# Shaping a nanobody against a bacterial RelE-like toxin

The starting design was a 113-residue nanobody with no confidently modelled position on its target, a RelE-like protein from a bacterial toxin-antitoxin system. All structures and changes in binding described here came from computation, and none was measured.

Target sequence: MAYTSTVKYAPMSLVEMPEFTERAEELLSEEQCYELLTHIAQNPECGDVMPGTGGVRKLRWALAGKGKRGGARVIYYYHDRHMPILLITMYPKSAKRDLSQAEKNELKKLMPVLVTTYKSRRRGER

Starting nanobody: EVQLVESGGGVVQPGGSLRLSCVASRIFAYLTTYAWYRQTPGNQRDWLATIEIDGSTKYADSVKGRFTVSRDNAKNTVYLQMNSLRPEDTALYYCRDRIFDYWGQGTLVTVSS

Structure prediction before any mutation:
Amino acid sequence: MAYTSTVKYAPMSLVEMPEFTERAEELLSEEQCYELLTHIAQNPECGDVMPGTGGVRKLRWALAGKGKRGGARVIYYYHDRHMPILLITMYPKSAKRDLSQAEKNELKKLMPVLVTTYKSRRRGER
Amino acid sequence: EVQLVESGGGVVQPGGSLRLSCVASRIFAYLTTYAWYRQTPGNQRDWLATIEIDGSTKYADSVKGRFTVSRDNAKNTVYLQMNSLRPEDTALYYCRDRIFDYWGQGTLVTVSS
């Protein structure tokens, strides 16, 4: 029997990692941050999966009012609807920063462990 | 290879205060959960406090209200502020990375008059 079901979802919960919060305060107004977070919460798969990271995504985000040449890269993790989206870091496009292979390898090791950690903490789980 | 280094232990009088530090040297050290433990001779390590990735904290009843765990991610450092110290708090204090299960070497706290 084929499973064909439509499930109505609320926007995803978000958790800001400390580095993300610091970078977002440096790069975004409160209004810009709200727009970004709302977009990700409503569209958890909007960023592209970065190979070698265990499913970490990179989103290109245009910064309105920043001369339009500016943009940001948002690094985040979406596993499934049973845990919050983890906002890992962000950086301006002008930094031209890619994660090093070492950083990608660390994320790959960390993501499965973080999934277990966050799921075990949720209300209604033992 | 040592990944966590505790410091700040020493001798203090009852009622005194100490602040312990734990410096982590890993890439993405801010993406883990840290905990503090202590051990007296002949006993197992006792859990004291945990600080999660999101900054939330938990404490053992024996230290709640007296000890505060915090973290400074810019310095990759976790702290244990210990107030109202008692002779019973004399122990070797350990920092632990709970995700990768790394332990420091410990720092000694002695509470005596």
């Amino acid at each position: 029997m084929a499973y064909t079901s439509t499930v109505k979802y609320a926007p995803m919960s978000l958790v800001e990692m400390p580095e993300f919060t610091e970078r977002a305060e440096e790069l975004l107004s409160e209004e810009q941050c709200y727009e970004l977070l709302t977009h990700i919460a409503q569209n958890p798969e909007c960023g592209d999966v970065m190979p070698g990271t265990g499913g970490v995504r990179k989103l290109r985000w245009a910064l309105a009012g920043k001369g339009k040449r500016g943009g940001a890269r948002v690094i985040y993790y979406y596993h499934d609807r049973h845990m919050p989206i983890l906002l890992i870091t962000m950086y301006p496009k002008s930094a031209k920063r890619d994660l090093s292979q070492a950083e990608k390898n660390e994320l790959k090791k960390l993501m499965p462990v973080l999934v277990t950690t966050y799921k075990s903490r949720r209300r209604g789980e033992r | 290879e040592v990944q966590l280094v505790e410091s700040g232990g020493g001798v203090v009088q009852p009622g005194g205060s100490l602040r312990l530090s734990c410096v982590a040297s890993r890439i993405f050290a801010y993406l883990t959960t840290y905990a503090w433990y202590r051990q007296t001779p002949g006993n197992q390590r006792d859990w004291l406090a945990t600080i999660e990735i999101d900054g939330s904290t938990k404490y053992a009843d024996s230290v709640k209200g007296r000890f505060t765990v915090s973290r400074d991610n810019a310095k990759n450092t976790v702290y244990l502020q210990m107030n109202s110290l008692r002779p019973e708090d004399t122990a070797l204090y350990y920092c632990r990375d709970r995700i990768f299960d790394y332990w420091g070497q410990g720092t000694l706290v002695t509470v005596s008059s």

Residues are numbered sequentially along each chain, without an antibody numbering scheme. Each variant carried mutations in the nanobody and was compared with the template, the best design up to that point.

## Side chains in CDR1 and CDR2

The first variant changed R to E at position 26 in CDR1 and was predicted to bind more weakly. The mutation reversed a charge, but neither design settled into a reliable pose, so no contact could explain the result.

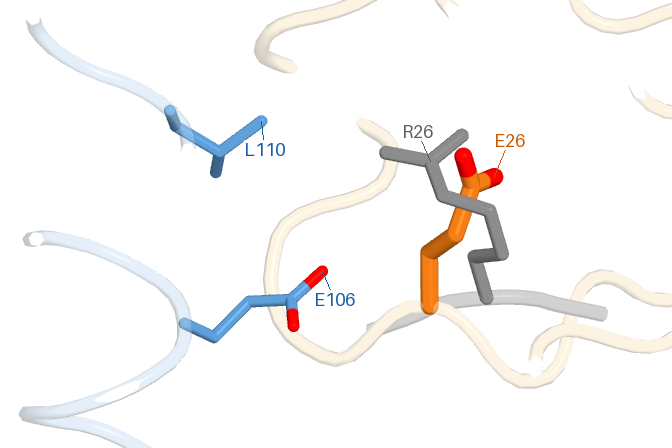
R to E at position 26 near target E106 and L110, with the old side chain gray, the new one orange and target residues blue. In every panel, a dashed line is a polar contact in that particular model; only those that persist from model to model count as bonds in the text.

Changing I to V at position 53 in CDR2 gave a far better predicted binder, which became the template. The nanobody now had a defined pose, with V53 against the target's helical residues L114 and T117. Valine keeps the branched, nonpolar shape of isoleucine with one carbon fewer, which may have let the loop sit closer to the helix.

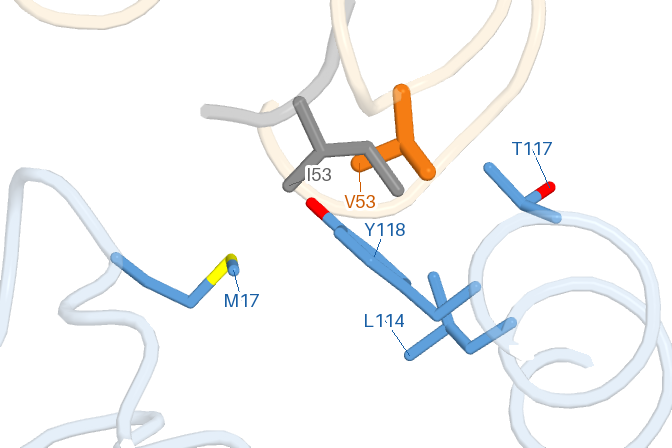
I to V at position 53, with target M17, L114, T117 and Y118.

Next came I to Y at position 27 with K to M at position 58, and the pair was predicted to bind more weakly. Y27 rested on target E103 as isoleucine had. K58 in CDR2 had hydrogen-bonded to the backbone of target R126, whereas methionine, lacking the amino group, made no lasting contact. The nanobody's Y30 also lost its hydrogen bond to the backbone of target I88, and V53 left target T117.

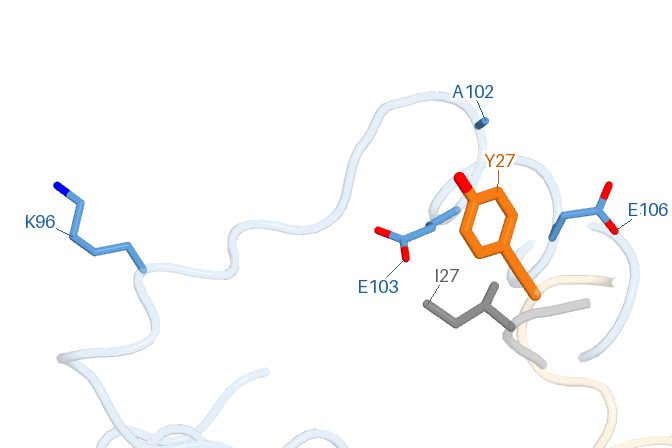
I to Y at position 27, with target K96, A102, E103 and E106.

## Charge and size across the three loops

With R to E at position 98 in CDR3, the nanobody was predicted to bind much more weakly. R98 had made no steady contact with the target, yet the variant had no dependable pose. The contacts did not explain this, though the arginine may have supported the loop's shape or the balance of charge.

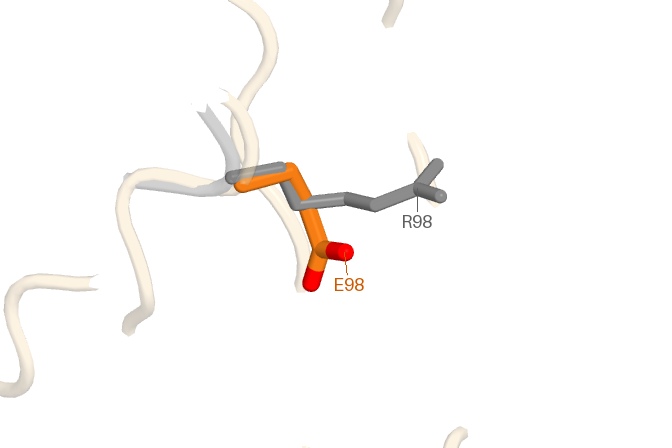
R to E at position 98, laid onto the template's pose, with no target residue close enough to draw.

A variant combining T to M at position 33 and V to F at position 53 was a far poorer predicted binder. T33 in CDR1 had only grazed target V113, while V53 had packed on target L114 and T117. Both replacements were larger, and the pose became uncertain, so either could have crowded the helix.

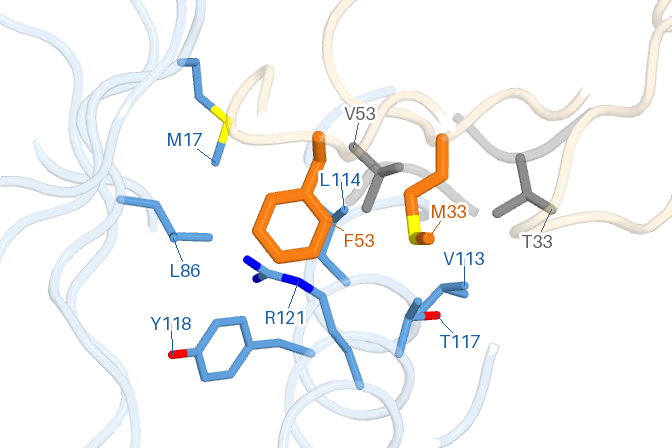
T to M at position 33 and V to F at position 53, with target M17, V113, L114, T117 and Y118.

Mutating L to Y at position 31 and S to Y at position 56 produced a variant predicted to bind far more weakly. L31 in CDR1 had lain against target M17 and L110, while S56 in CDR2 had no regular partner. No reliable pose remained. A rigid ring with a hydroxyl may have suited the nonpolar site of L31 poorly, but its effect could not be separated from that of Y56.

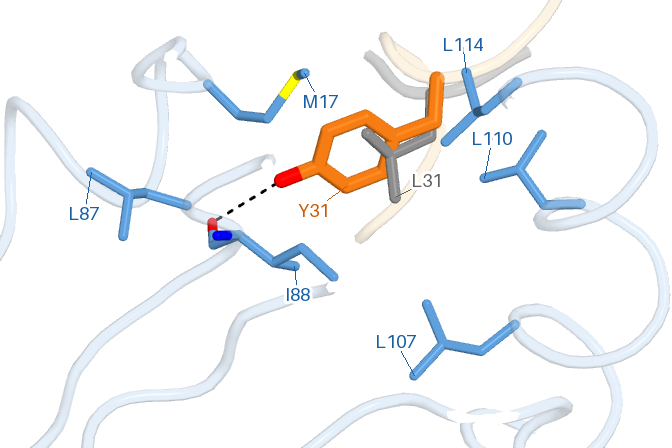
L to Y at position 31, with target M17, I88, L107, L110 and L114.

F to L at position 28, together with F to Y at position 100, made a much poorer predicted binder. F28 in CDR1 had packed on target E103 and L107, and F100 in CDR3 on target E106, K109 and L110. The variant could not be placed confidently. Either removing the ring at 28 or adding a hydroxyl at 100 could have unsettled the fit along this helix.

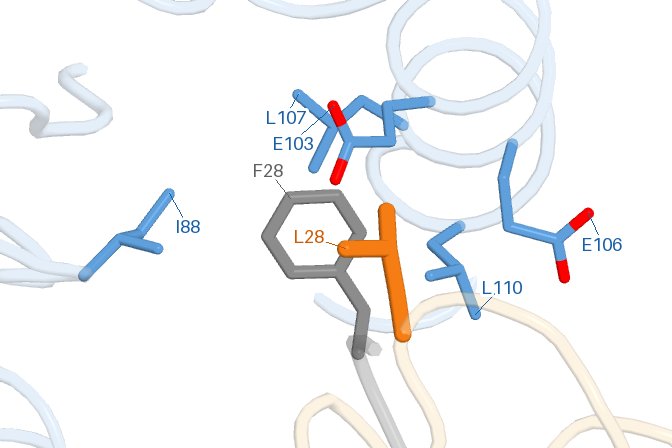
F to L at position 28, with target I88, E103, L107 and L110.

## CDR3 and the helix around target L110

The variant with T to S at position 32 and F to Q at position 100 was predicted to bind more weakly. T32 in CDR1 had brushed target L110, and serine made no steady contact. Q100 stayed on L110 and hydrogen-bonded to target E106, but gave up the packing on K109. Elsewhere, Y30 lost its bond to the target backbone, and the nanobody's V53 and D54 left target T117. The new hydrogen bond apparently did not make up for these losses.

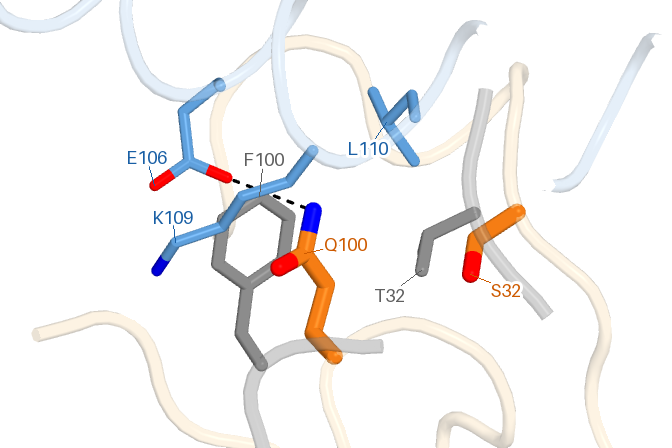
T to S at position 32 and F to Q at position 100, with target E106, K109 and L110.

Pairing I to V at position 99 with F to L at position 100 gave a better predicted binder, and both mutations entered the template. V99 kept the contacts isoleucine had made with target K109, L110 and V113. L100 still packed on target E106 and K109, whose side chains offer nonpolar stems, but no longer reached L110. In CDR2, D54 gained contact with target R121. A slimmer CDR3 may have seated the nanobody better, though neither mutation was tested alone.

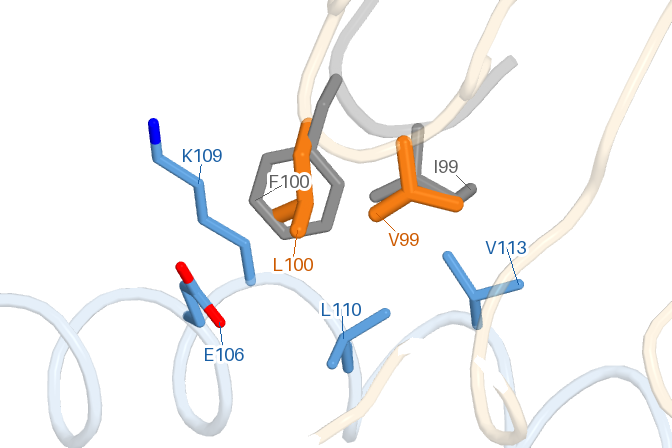
I to V at position 99 and F to L at position 100, with target E106, K109, L110 and V113.

The single mutation T to Y at position 32 was predicted to make the nanobody bind much more weakly. Where threonine had hardly touched target L110, tyrosine packed on it and hydrogen-bonded to E106. However, F28 lost target L99, V53 lost target L114, and D54 lost target R121. The large ring seemed to gain local contacts by displacing the surrounding loops.

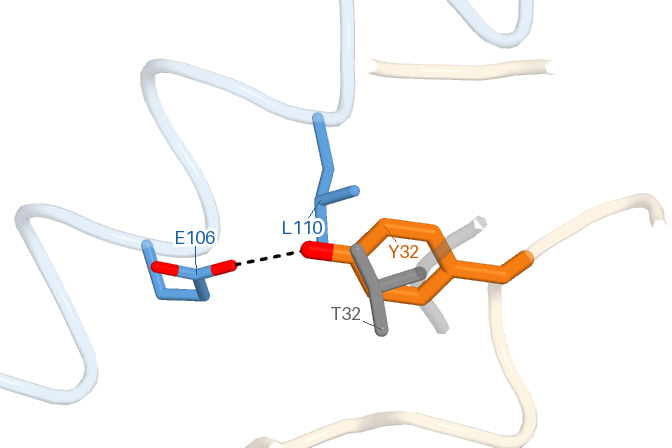
T to Y at position 32, with target E106 and L110.

## CDR1 between the target's strand and helix

Changing L to W at position 31 and V to T at position 53 yielded a far poorer predicted binder. W31 kept leucine's contacts with target M17, L110 and L114 and also reached I88, L107 and M111. T53, with a hydroxyl in place of a methyl group, left target T117 and only skimmed L114. Y30 stopped packing on target I88, and framework residue N73 left target P18. The bulk at 31, the polarity at 53 or both may have outweighed tryptophan's wider reach.

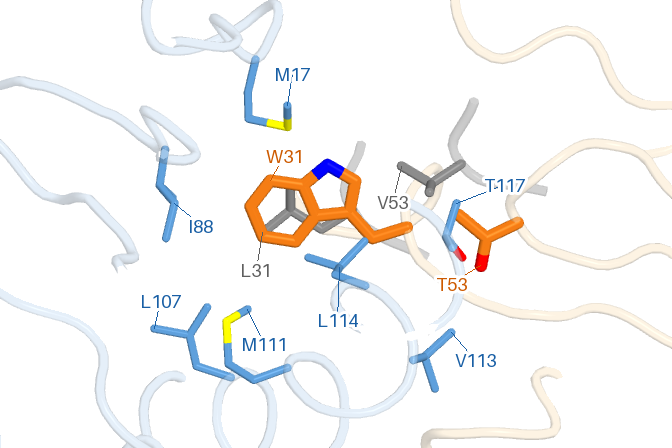
L to W at position 31 and V to T at position 53, with target M17, I88, L107, M111, L114 and T117.

On its own, L to E at position 31 gave a variant predicted to bind far more weakly. Glutamate touched target I88 and L114 but lost M17 and L110, and neighboring Y30 lost both its packing and its hydrogen bond at I88. Burying a charge among nonpolar side chains is costly, which probably contributed.

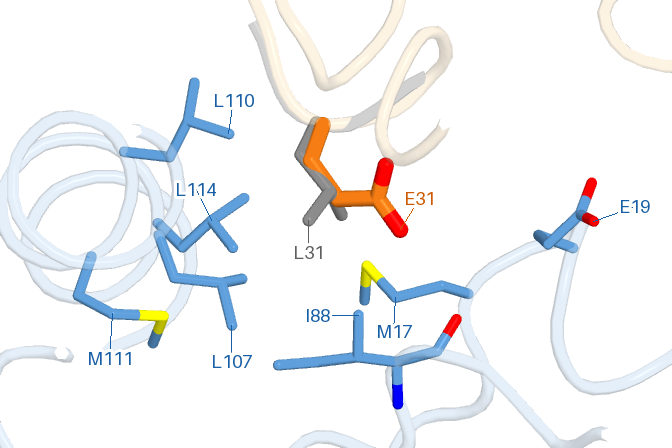
L to E at position 31, with target M17, I88, L110 and L114.

With F to W at position 28 and T to S at position 32, the nanobody was predicted to bind more tightly, and this variant became the template. W28 kept phenylalanine's packing on target I88, L99 and L107, extended it to L110, and hydrogen-bonded to the backbone of E103. Tryptophan offers a broad ring and an NH donor, which suit a nonpolar patch edged by backbone. S32 touched target L110 as lightly as threonine had. The contacts pointed to W28, but no variant isolated it.

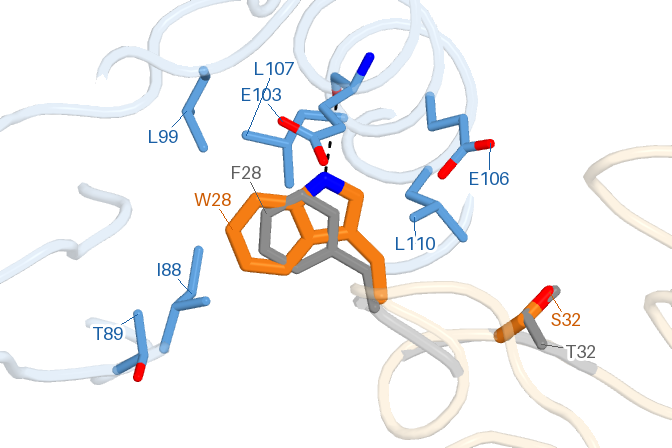
F to W at position 28 and T to S at position 32, with target I88, L99, E103, L107 and L110.

I to L at position 27, combined with Y to L at position 30, made a much poorer predicted binder. L27 lost isoleucine's contact with target E103. Y30 had packed on target M17, E19 and I88 and hydrogen-bonded to the I88 backbone, whereas the shorter, nonpolar L30 reached only P18. V53 also left target Y118. Losing the tyrosine's hold on the strand was a plausible cause, although position 27 may have shared in it.

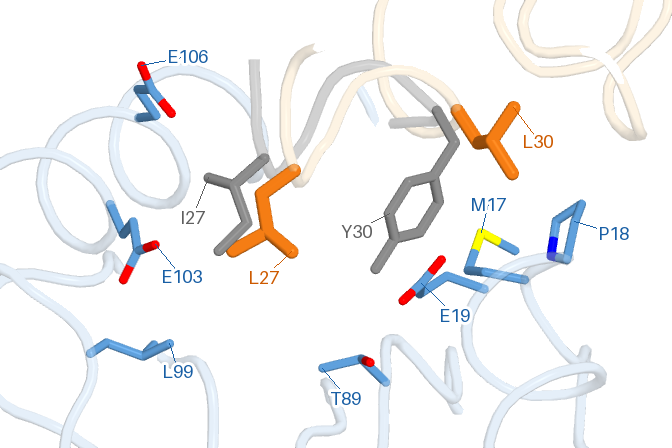
I to L at position 27 and Y to L at position 30, with target M17, P18, E19 and E103.

After S to Y at position 32, the variant was predicted to bind much more weakly. Tyrosine turned a glancing contact with target L110 into packing, but the whole nanobody shifted. R26 lost its salt bridge to target E106, and V53 came off target T117 and Y118. As with the earlier tyrosine here, the site appeared to lack room for a ring.

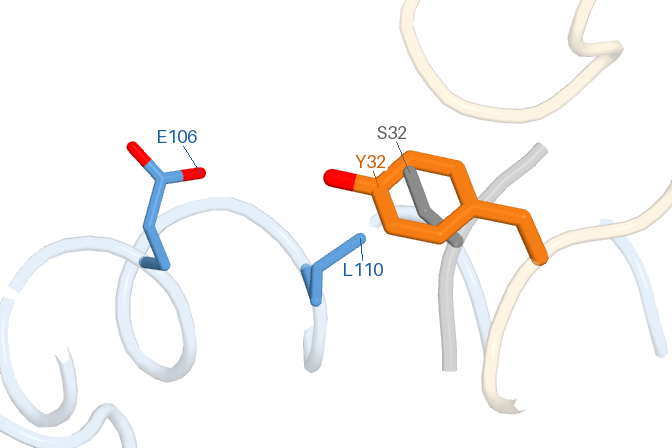
S to Y at position 32, with target E106 and L110.

The combination of Y to T at position 30 and S to D at position 32 was a far poorer predicted binder. T30 just reached target E19, giving up tyrosine's packing and its bond to the I88 backbone. D32 pressed on target L110 more than serine had, setting a charge against a nonpolar residue. V53 and D54 both left target T117. Either mutation could have been costly.

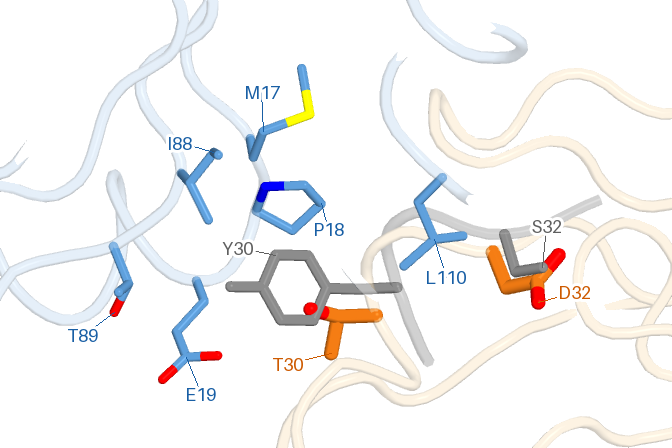
Y to T at position 30 and S to D at position 32, with target M17, E19, I88 and L110.

## CDR3 and CDR1 along the helix

Mutating V to Y at position 99 gave a nanobody predicted to bind far more weakly. Valine had fitted against target K109, L110 and V113, while tyrosine lay farther along the helix on V113 and L114. The pose shifted, taking CDR2 away from target T117 and V53 away from Y118. The ring was probably too large for a site that had accepted isoleucine and valine.

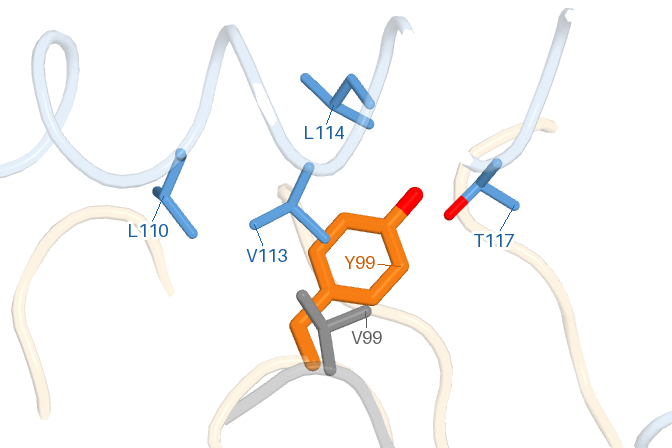
V to Y at position 99, with the old nanobody laid onto the new pose and target L110, V113, L114 and T117 drawn.

A variant with I to M at position 27 and L to V at position 100 was a poorer predicted binder. M27 kept the contact with target E103 and added L99. V100 stayed on target E106 but lost K109, suggesting that valine was too short to span both, although the mutations were not separated.

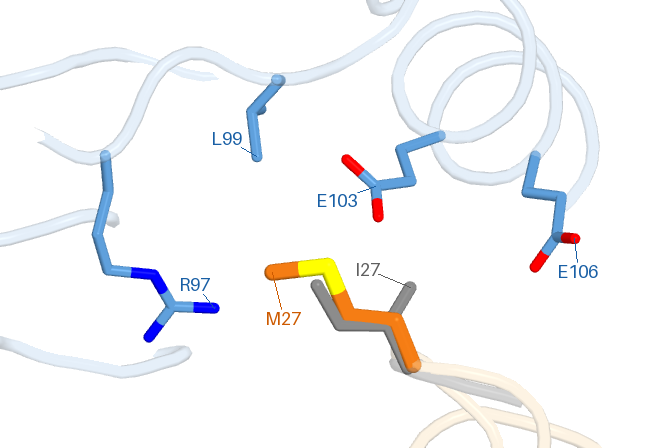
I to M at position 27, with target R97, L99, E103 and E106.

## What the target wants from a binder

The best design carried F to W at position 28, T to S at 32, I to V at 53 and 99, and F to L at 100. It had a confidently modelled interface and was predicted to bind far more tightly than the starting nanobody.

Final nanobody: EVQLVESGGGVVQPGGSLRLSCVASRIWAYLSTYAWYRQTPGNQRDWLATIEVDGSTKYADSVKGRFTVSRDNAKNTVYLQMNSLRPEDTALYYCRDRVLDYWGQGTLVTVSS

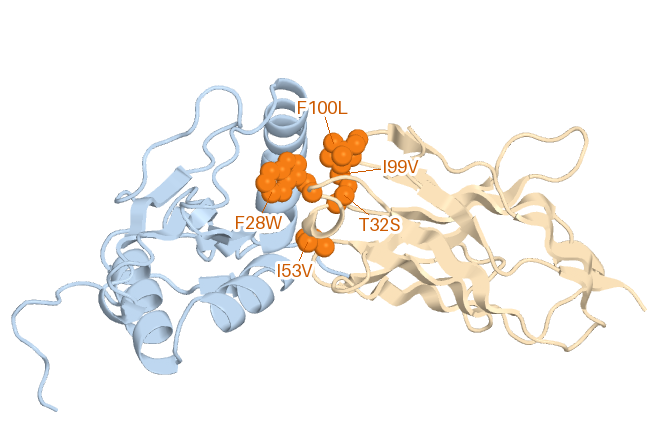
The final complex, with the target pale blue, the nanobody pale orange and the side chains that differ from the start as orange spheres.

The predictions favored a binder that covered the target's nonpolar surface formed by M17, I88, L107, L110 and L114, with CDR1 at the center. They favored tryptophan at 28 and tyrosine at 30, each combining packing with a hydrogen bond to the target backbone, and leucine at 31. At the edges, R26 paired with target E106, I27 rested on target E103, and N73 met target P18.

Along the helix, the predictions favored compact nonpolar side chains: valine at 53, beside D54 on target T117 and Y118, valine at 99, and leucine at 100. Position 32 did best when small and uncharged.

They argued against tyrosine at 32 or 99, glutamate at 26, 31 or 98, and, less certainly, replacing Y30 or V53. Extra local contacts did not improve predicted binding when they came at the cost of Y30's hold on the target strand or V53's seat on the helix.